The target is a DUF1851 domain-containing protein from Duganella, or possibly one domain of it. Its sequence is: MPLIIEISRAWGWAGIHPEEVVAENDFGNLLVRATDGRYWRITPEEGMCEVVADDKASFEVLLRDQEFLHDWYMCELVEVARKHLGELTPPRKYCLKVPGYLGGAYDMPNLASAPIHEIIGMAGDLARQTYEPPSAPLLCDC

The binder is a 76-residue helical minibinder that starts as: QEAFSDLADIYALLYAFKKTGDPEIAAEVRERLEKLAEKAERSSSPLDKFLNERLLRIIKRFLKALEKIEAEYKKR

Predicted complex (target, then binder):
Amino acid sequence: MPLIIEISRAWGWAGIHPEEVVAENDFGNLLVRATDGRYWRITPEEGMCEVVADDKASFEVLLRDQEFLHDWYMCELVEVARKHLGELTPPRKYCLKVPGYLGGAYDMPNLASAPIHEIIGMAGDLARQTYEPPSAPLLCDC
Amino acid sequence: QEAFSDLADIYALLYAFKKTGDPEIAAEVRERLEKLAEKAERSSSPLDKFLNERLLRIIKRFLKALEKIEAEYKKR
Repeated sequence: MPLIIEISRAWGWAGIHPEEVVAENDFGNLLVRATDGRYWRITPEEGMCEVVADDKASFEVLLRDQEFLHDWYMCELVEVARKHLGELTPPRKYCLKVPGYLGGAYDMPNLASAPIHEIIGMAGDLARQTYEPPSAPLLCDC
Repeated sequence: QEAFSDLADIYALLYAFKKTGDPEIAAEVRERLEKLAEKAERSSSPLDKFLNERLLRIIKRFLKALEKIEAEYKKR
């Protein structure tokens, strides 16, 4: 199943209509061009799916912004994950078993790895539930 | 790292506030978020700084959720 289909299924409630995944980081974050020409970021460990640039020109400016790139690459956390879990083998990405916004630590034993489709799908389903309480929180098992 | 564990209780209180509209629960959520933000400003390591920036982003999101729920109850 194409990743675009899983993004639509799991995150479409946030208003994204994905057309192309333009970048992935090591924690399964995605930069996605949507059909409205806007660029979105999906941040599974934070349950976020938000527009980060309104058009291609703004997106290219963003890609040169050092604060954005530091937040995007997550180098400090990636190094912790690599040290404890080893190198990634595609399609696997690092993840949190319990996302940070629900109390999960950004360290062992809460660090894990999983295929990107599972990370995106489970994180989106969980974020939908926690975006619209009163459902009991479900922990993401990454 | 321990700061993130506090978010579980804060989320549960936000859930309870949404269900009840009890202003004492809203005040408790606000107090816990303010204390957590103070902790986030005191870290010194590069990893702690990175994590504190993430924590502060989550705190802002929880505060926005609190304010939205408060506004919904004021319309009643």

The site on the target combines an acidic patch (E45, E46, D71) with hydrophobic and aromatic surface (M74, L77, Y101, L102, Y106) and the stretch from Q129 to S135. The binder meets it with helices 1 and 3. Every structure and every effect on binding here is computed, not measured. Each design adds mutations to the template, the best design so far.

Design 1 is L7->S + R57->W. Binder L7 packs against target Y101, and R57 forms salt bridges with target E46 and D71. The pair likely makes a much looser binder. S7 only grazes the target, while W57 lies against target T43, E46 and M48, and binder R54 loses its bridge to E46. Lost packing and lost charge pairing could both contribute.

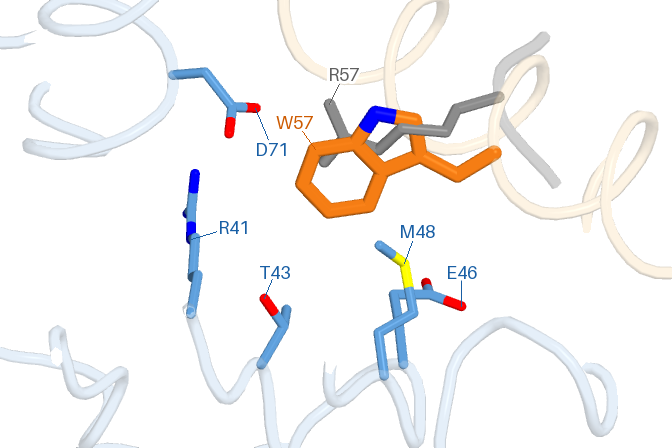
R57->W beside target R41, E46, M48 and D71, with the old side chain gray, the new one orange and target residues blue. Throughout, dashed lines are the polar contacts of just the one model drawn; the text follows the consensus of the predictions, so the two can differ.

Design 2 is K19->S + R54->M. Binder K19 has no lasting contact, while R54 pairs with target E45, E46 and D71 and rests on M74. The predicted verdict is severe impairment. No reliable bound structure emerges. Removing a positive charge from the acidic patch is the more plausible cause, though it is not tested alone.

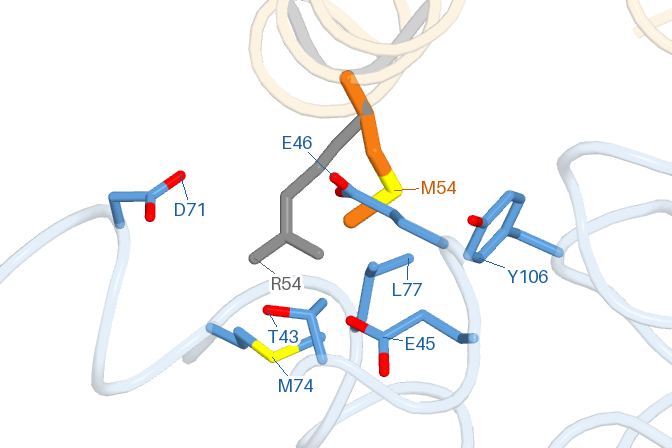
R54->M with target E45, E46, D71 and M74.

Design 3 is F50->M + R54->K. Binder F50 covers target M74 and L77, and R54 holds its three salt bridges. For modelled binding, the pair is beneficial, and it enters the template. M50 stays on target M74, while binder L47 picks up L77. K54 gives up target D71 but keeps E45 and E46 and adds packing on Y106. Lysine may suit a spot that offers both acids and nonpolar surface, but the credit cannot be divided between the mutations.

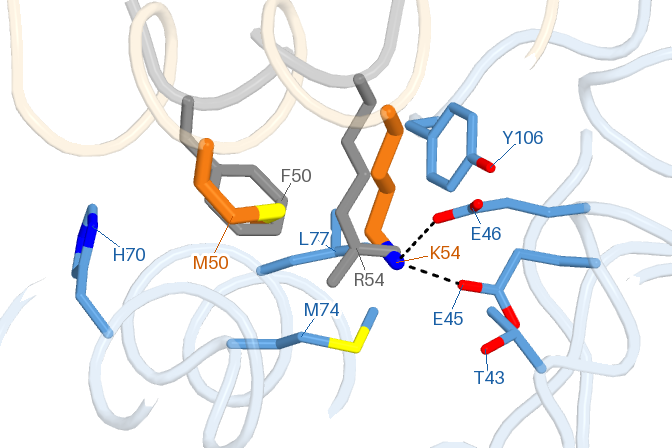
F50->M + R54->K with target E45, E46, M74, L77 and Y106.

Design 4 is L14->Y + R61->K. In the template, binder L14 touches target P134, and R61 lies on target Y101 and hydrogen-bonds to T130 and the E46 backbone. The variant shows improved predicted binding and becomes the template. Y14 hydrogen-bonds to the target T130 backbone. K61 lies along target M48 and Y131 and forms a salt bridge with E50. Binder K18 also shifts from target P134 to the backbone of Q129, T130 and E132. These new polar contacts probably outweigh those given up.

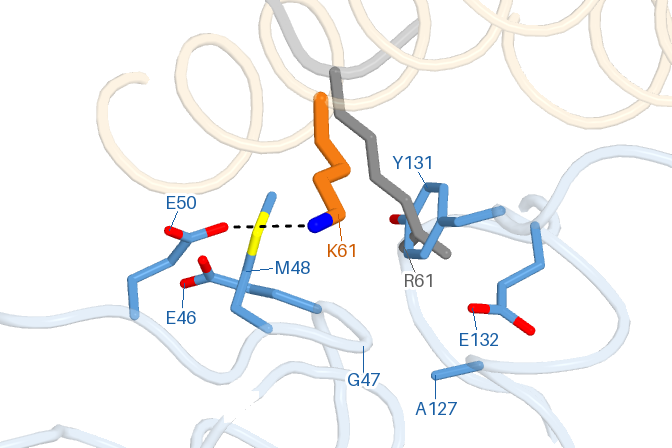
R61->K with target E46, M48, E50 and Y131.

Design 5 is A8->H + I58->Y. Binder A8 brushes target L102 and G103, and I58 sits against target E46 and Y101. Binding is expected to fall sharply relative to the template. The complex cannot be modelled with confidence. Both side chains grow close to the target surface, so crowding is a reasonable guess.

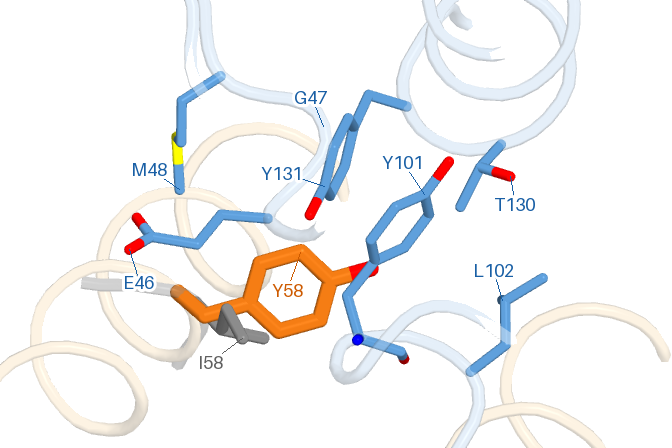
I58->Y laid onto the template's pose, with target E46, M48 and Y101.

Design 6 is Y15->M + L47->F. Binder Y15 has no stable contact in this template, and L47 touches target E76. The pair likely makes a tighter binder, and both mutations are carried forward. F47 spans target E76 and L77, while M15 only skims Q129 and T130. Binder Y11 gains a hydrogen bond to target T130, Y14 settles against that same residue, and binder R57 packs on target M48. The gain may come from the ring's wider coverage, from better seating of helix 1, or both.

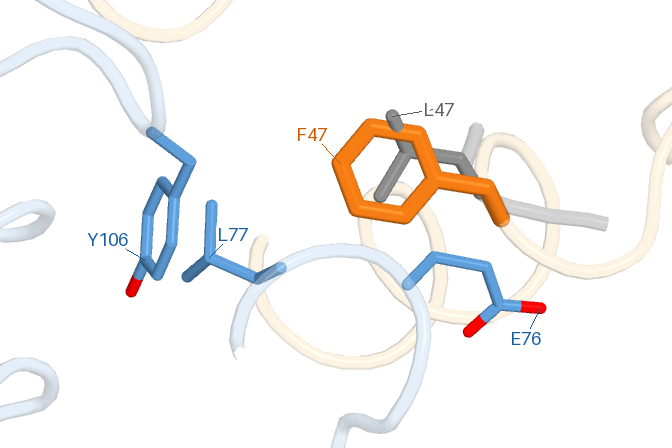
L47->F with target E76, L77 and Y106.

Design 7 is M50->W + K54->Y. Binder M50 rests on target M74, and K54 bridges to target E45 and E46. The computed verdict is impairment. The binder takes a different pose, with W50 on target E76 and L77 and Y54 on target Y106. Aromatic packing apparently does not make up for the lost salt bridges.

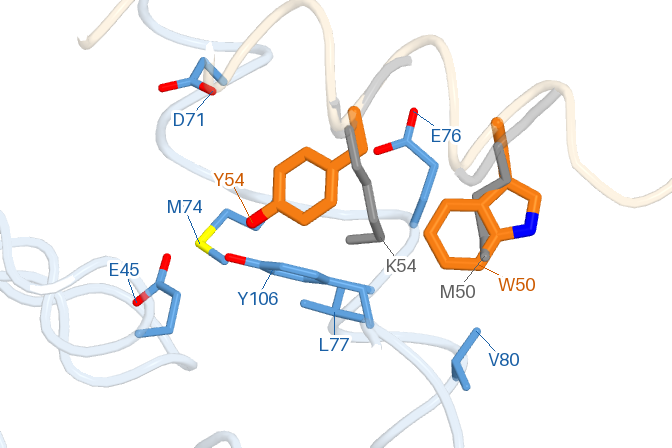
M50->W + K54->Y with the old binder laid onto the new pose, beside target E45, M74, E76, L77 and Y106.

Design 8 is F4->Y + Y11->N. Binder F4 lies on target G100 and Y106, while Y11 packs against target L102 and T130 and hydrogen-bonds to the latter. For predicted binding, the pair is very harmful. Y4 keeps the same partners, but N11 reaches only target L102, and binder A65 leaves target Y131. The shorter side chain at position 11 looks the likelier cause.

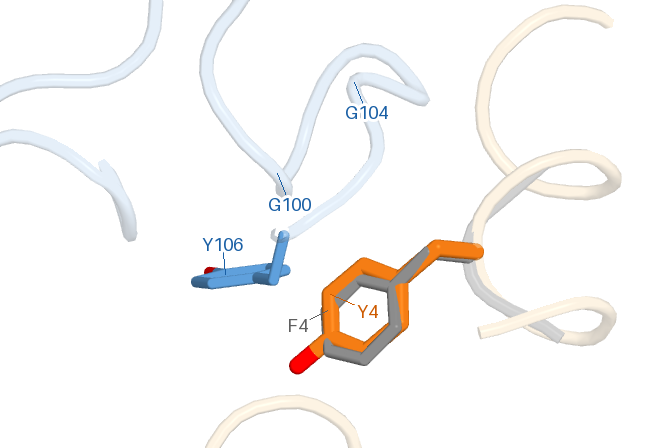
F4->Y with target G100, G104 and Y106.

Design 9 is I58->N + R76->H. Binder I58 packs between target E46 and Y101, and the terminal R76 hydrogen-bonds to the target S135 backbone. The variant shows greatly reduced binding in the model. N58 keeps only target Y101, and H76 finds no regular partner. A polar amide is probably a poor substitute for isoleucine in the middle of the interface, though the lost terminal bond may also count.

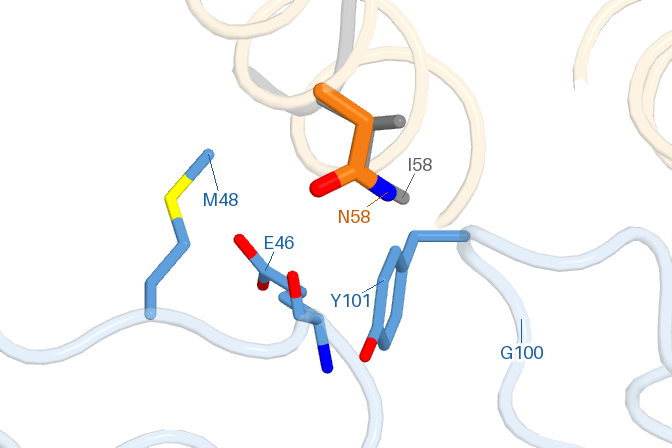
I58->N with target E46, M48 and Y101.

Design 10 is K18->Y + R57->H. Binder K18 hydrogen-bonds to the backbone of target Q129, T130 and E132, and R57 pairs with target E46 and D71. Binding is expected to drop far below the template's. There is no dependable pose to inspect. Tyrosine cannot serve three carbonyls as a lysine amine can, and histidine is short and mostly neutral, so both helices may lose an anchor.

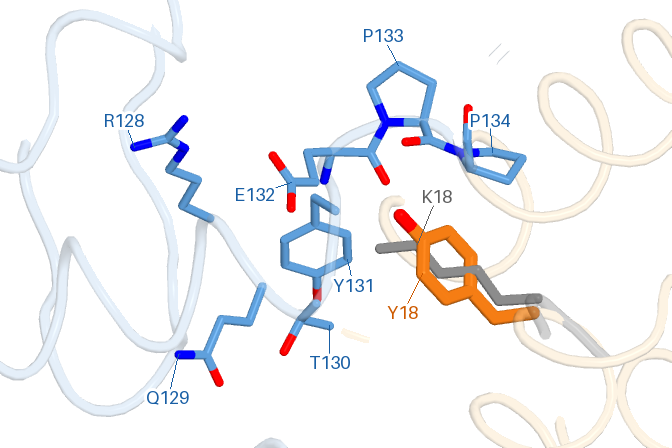
K18->Y laid onto the template's pose, with target Q129, T130, E132 and P134.

Design 11 is L7->K + R57->Q. Binder L7 touches target Y101, and R57 has its two salt bridges and contact with target M48. The pair likely leaves the binder neither tighter nor looser, and the template stays. In a different pose, K7 hydrogen-bonds to the target G100 backbone and Q57 to target H70. These long polar side chains may compensate with new partners, so the R57 bridges do not appear indispensable.

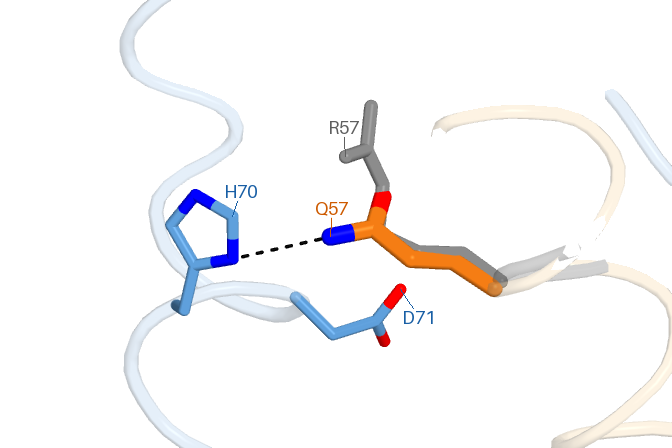
R57->Q with the old binder laid onto the new pose, beside target H70 and D71.

Design 12 is S5->P + Y11->N. Binder S5 is at the fringe of target G103, and Y11 engages target L102 and T130. The predicted verdict is heavy impairment. P5 remains marginal, N11 again loses target T130, and binder R57 leaves target M48. Proline could disturb helix 1, but two large losses sharing Y11->N point to the tyrosine's importance.

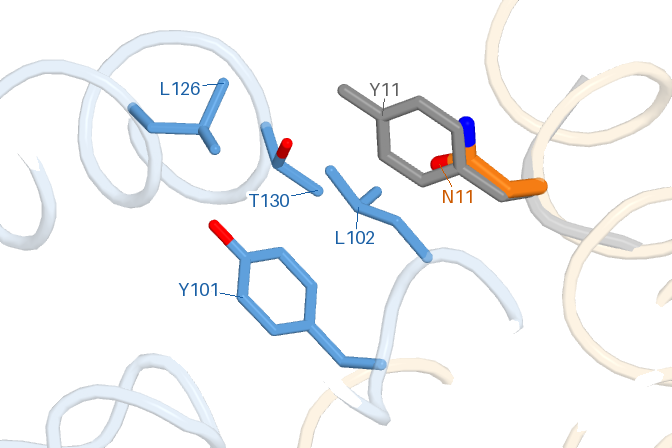
Y11->N with target Y101, L102, L126 and T130.

Design 13 is L7->F + P46->V. Binder L7 rests on target Y101, and P46 makes only glancing contact with target H70 and E76. For computed binding, the pair is strongly detrimental. Both replacements keep the same partners, although binder R57 loses target M48 and binder A65 loses target Y131. The contacts do not readily explain so large a drop.

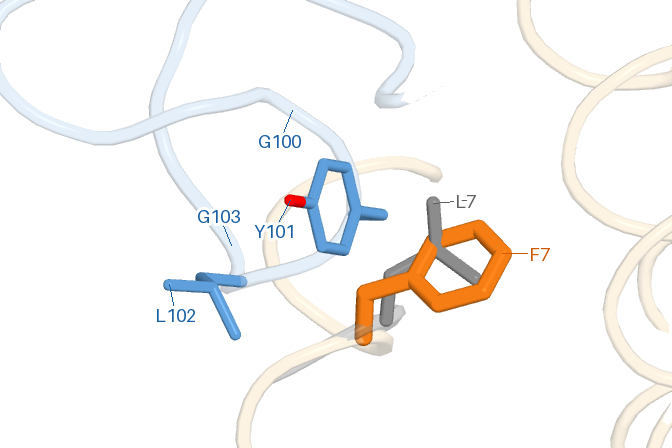
L7->F with target G100, Y101, L102 and G103.

Design 14 is F4->L + F47->L. Binder F4 covers target G100 and Y106, and F47 covers target E76 and L77. The variant shows much weaker predicted binding. L4 retains only target Y106 and L47 only target E76, with binder M50 taking over L77. Flat rings seem to cover these surfaces better than leucines do.

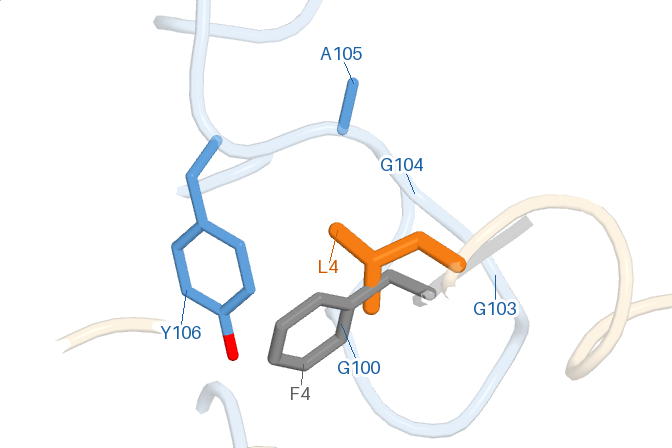
F4->L with target G100, G104 and Y106.

Design 15 is Y14->F + F62->N. Binder Y14 packs on target T130 and hydrogen-bonds to its backbone, while F62 sits against target Y101 and Y131. Binding is expected to decrease. F14, lacking the hydroxyl, hardly reaches target T130, and binder Y11 loses its bond there too. N62 hydrogen-bonds to target Y131 but abandons Y101. One new bond seems insufficient to repay these losses.

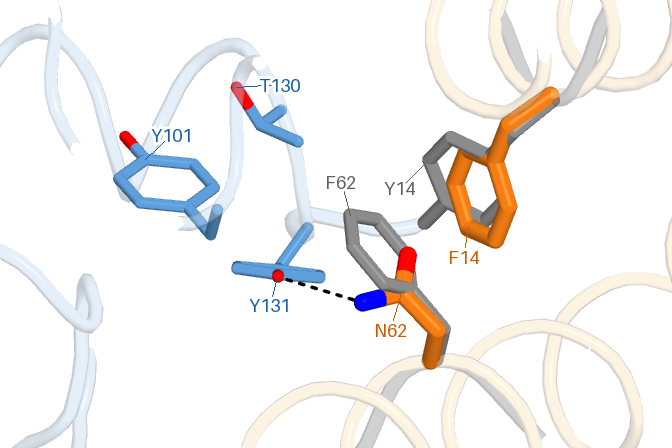
Y14->F + F62->N with target Y101, T130 and Y131.

Design 16 is K18->A + K54->G. Binder K18 holds the backbone of target Q129, T130 and E132, and K54 pairs with target E45 and E46. The pair likely makes a far looser binder. No credible complex is obtained. Neither replacement can make the lysines' polar contacts, and glycine may also destabilize helix 3.

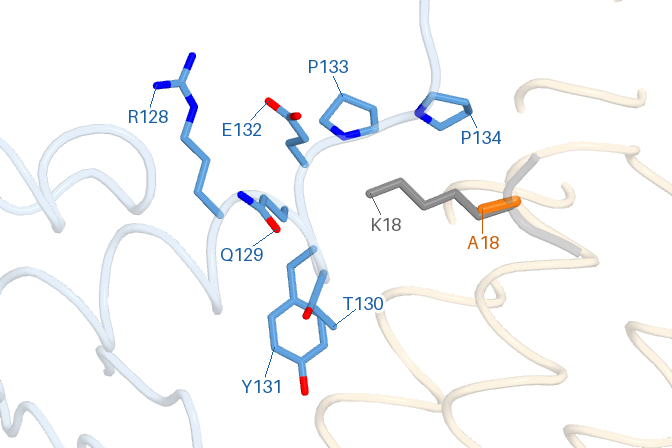
K18->A laid onto the template's pose, with target Q129, T130, E132 and P134.

The best overall is design 6, carrying L14->Y + Y15->M + L47->F + F50->M + R54->K + R61->K. Its interface is modelled with confidence, and it is predicted to bind far better than the start. Its sequence is: QEAFSDLADIYALYMAFKKTGDPEIAAEVRERLEKLAEKAERSSSPFDKMLNEKLLRIIKKFLKALEKIEAEYKKR

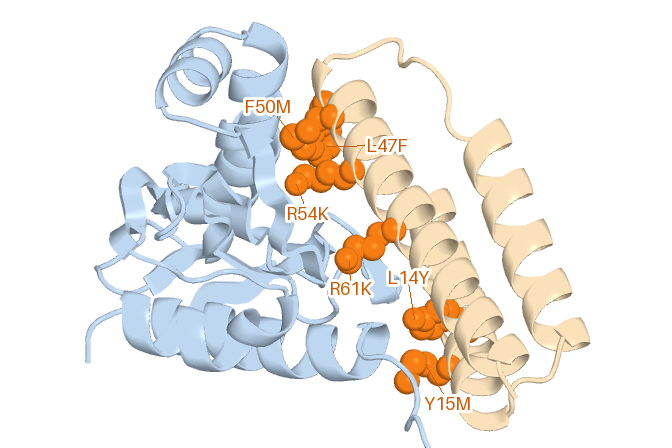
The final complex, with the target pale blue, the binder pale orange and side chains that differ from the start as orange spheres.

Because mutations come in pairs, preferences at single positions remain inferences. On binder helix 1, the predictions favor an aromatic ring at 4 over target G100 and Y106, tyrosines at 11 and 14 against target T130, and lysine at 18 for the neighboring backbone carbonyls. On helix 3, they favor a positive charge at 54 facing target E45 and E46, and lysine at 61 reaching target E50. Hydrophobic support comes from binder F47 and M50 on target L77 and M74, and from binder L7, I58 and F62 around target Y101. Arginine at 57 suits the acidic patch, although glutamine there, together with lysine at 7, does about as well in another pose.

The predictions argue against neutralizing binder position 54, shortening the side chains at 11 or 18, and swapping the rings at 4 and 47 for leucine. They also disfavor designs with asparagine at 58 or 62, or with rings at 7, 57 or 58.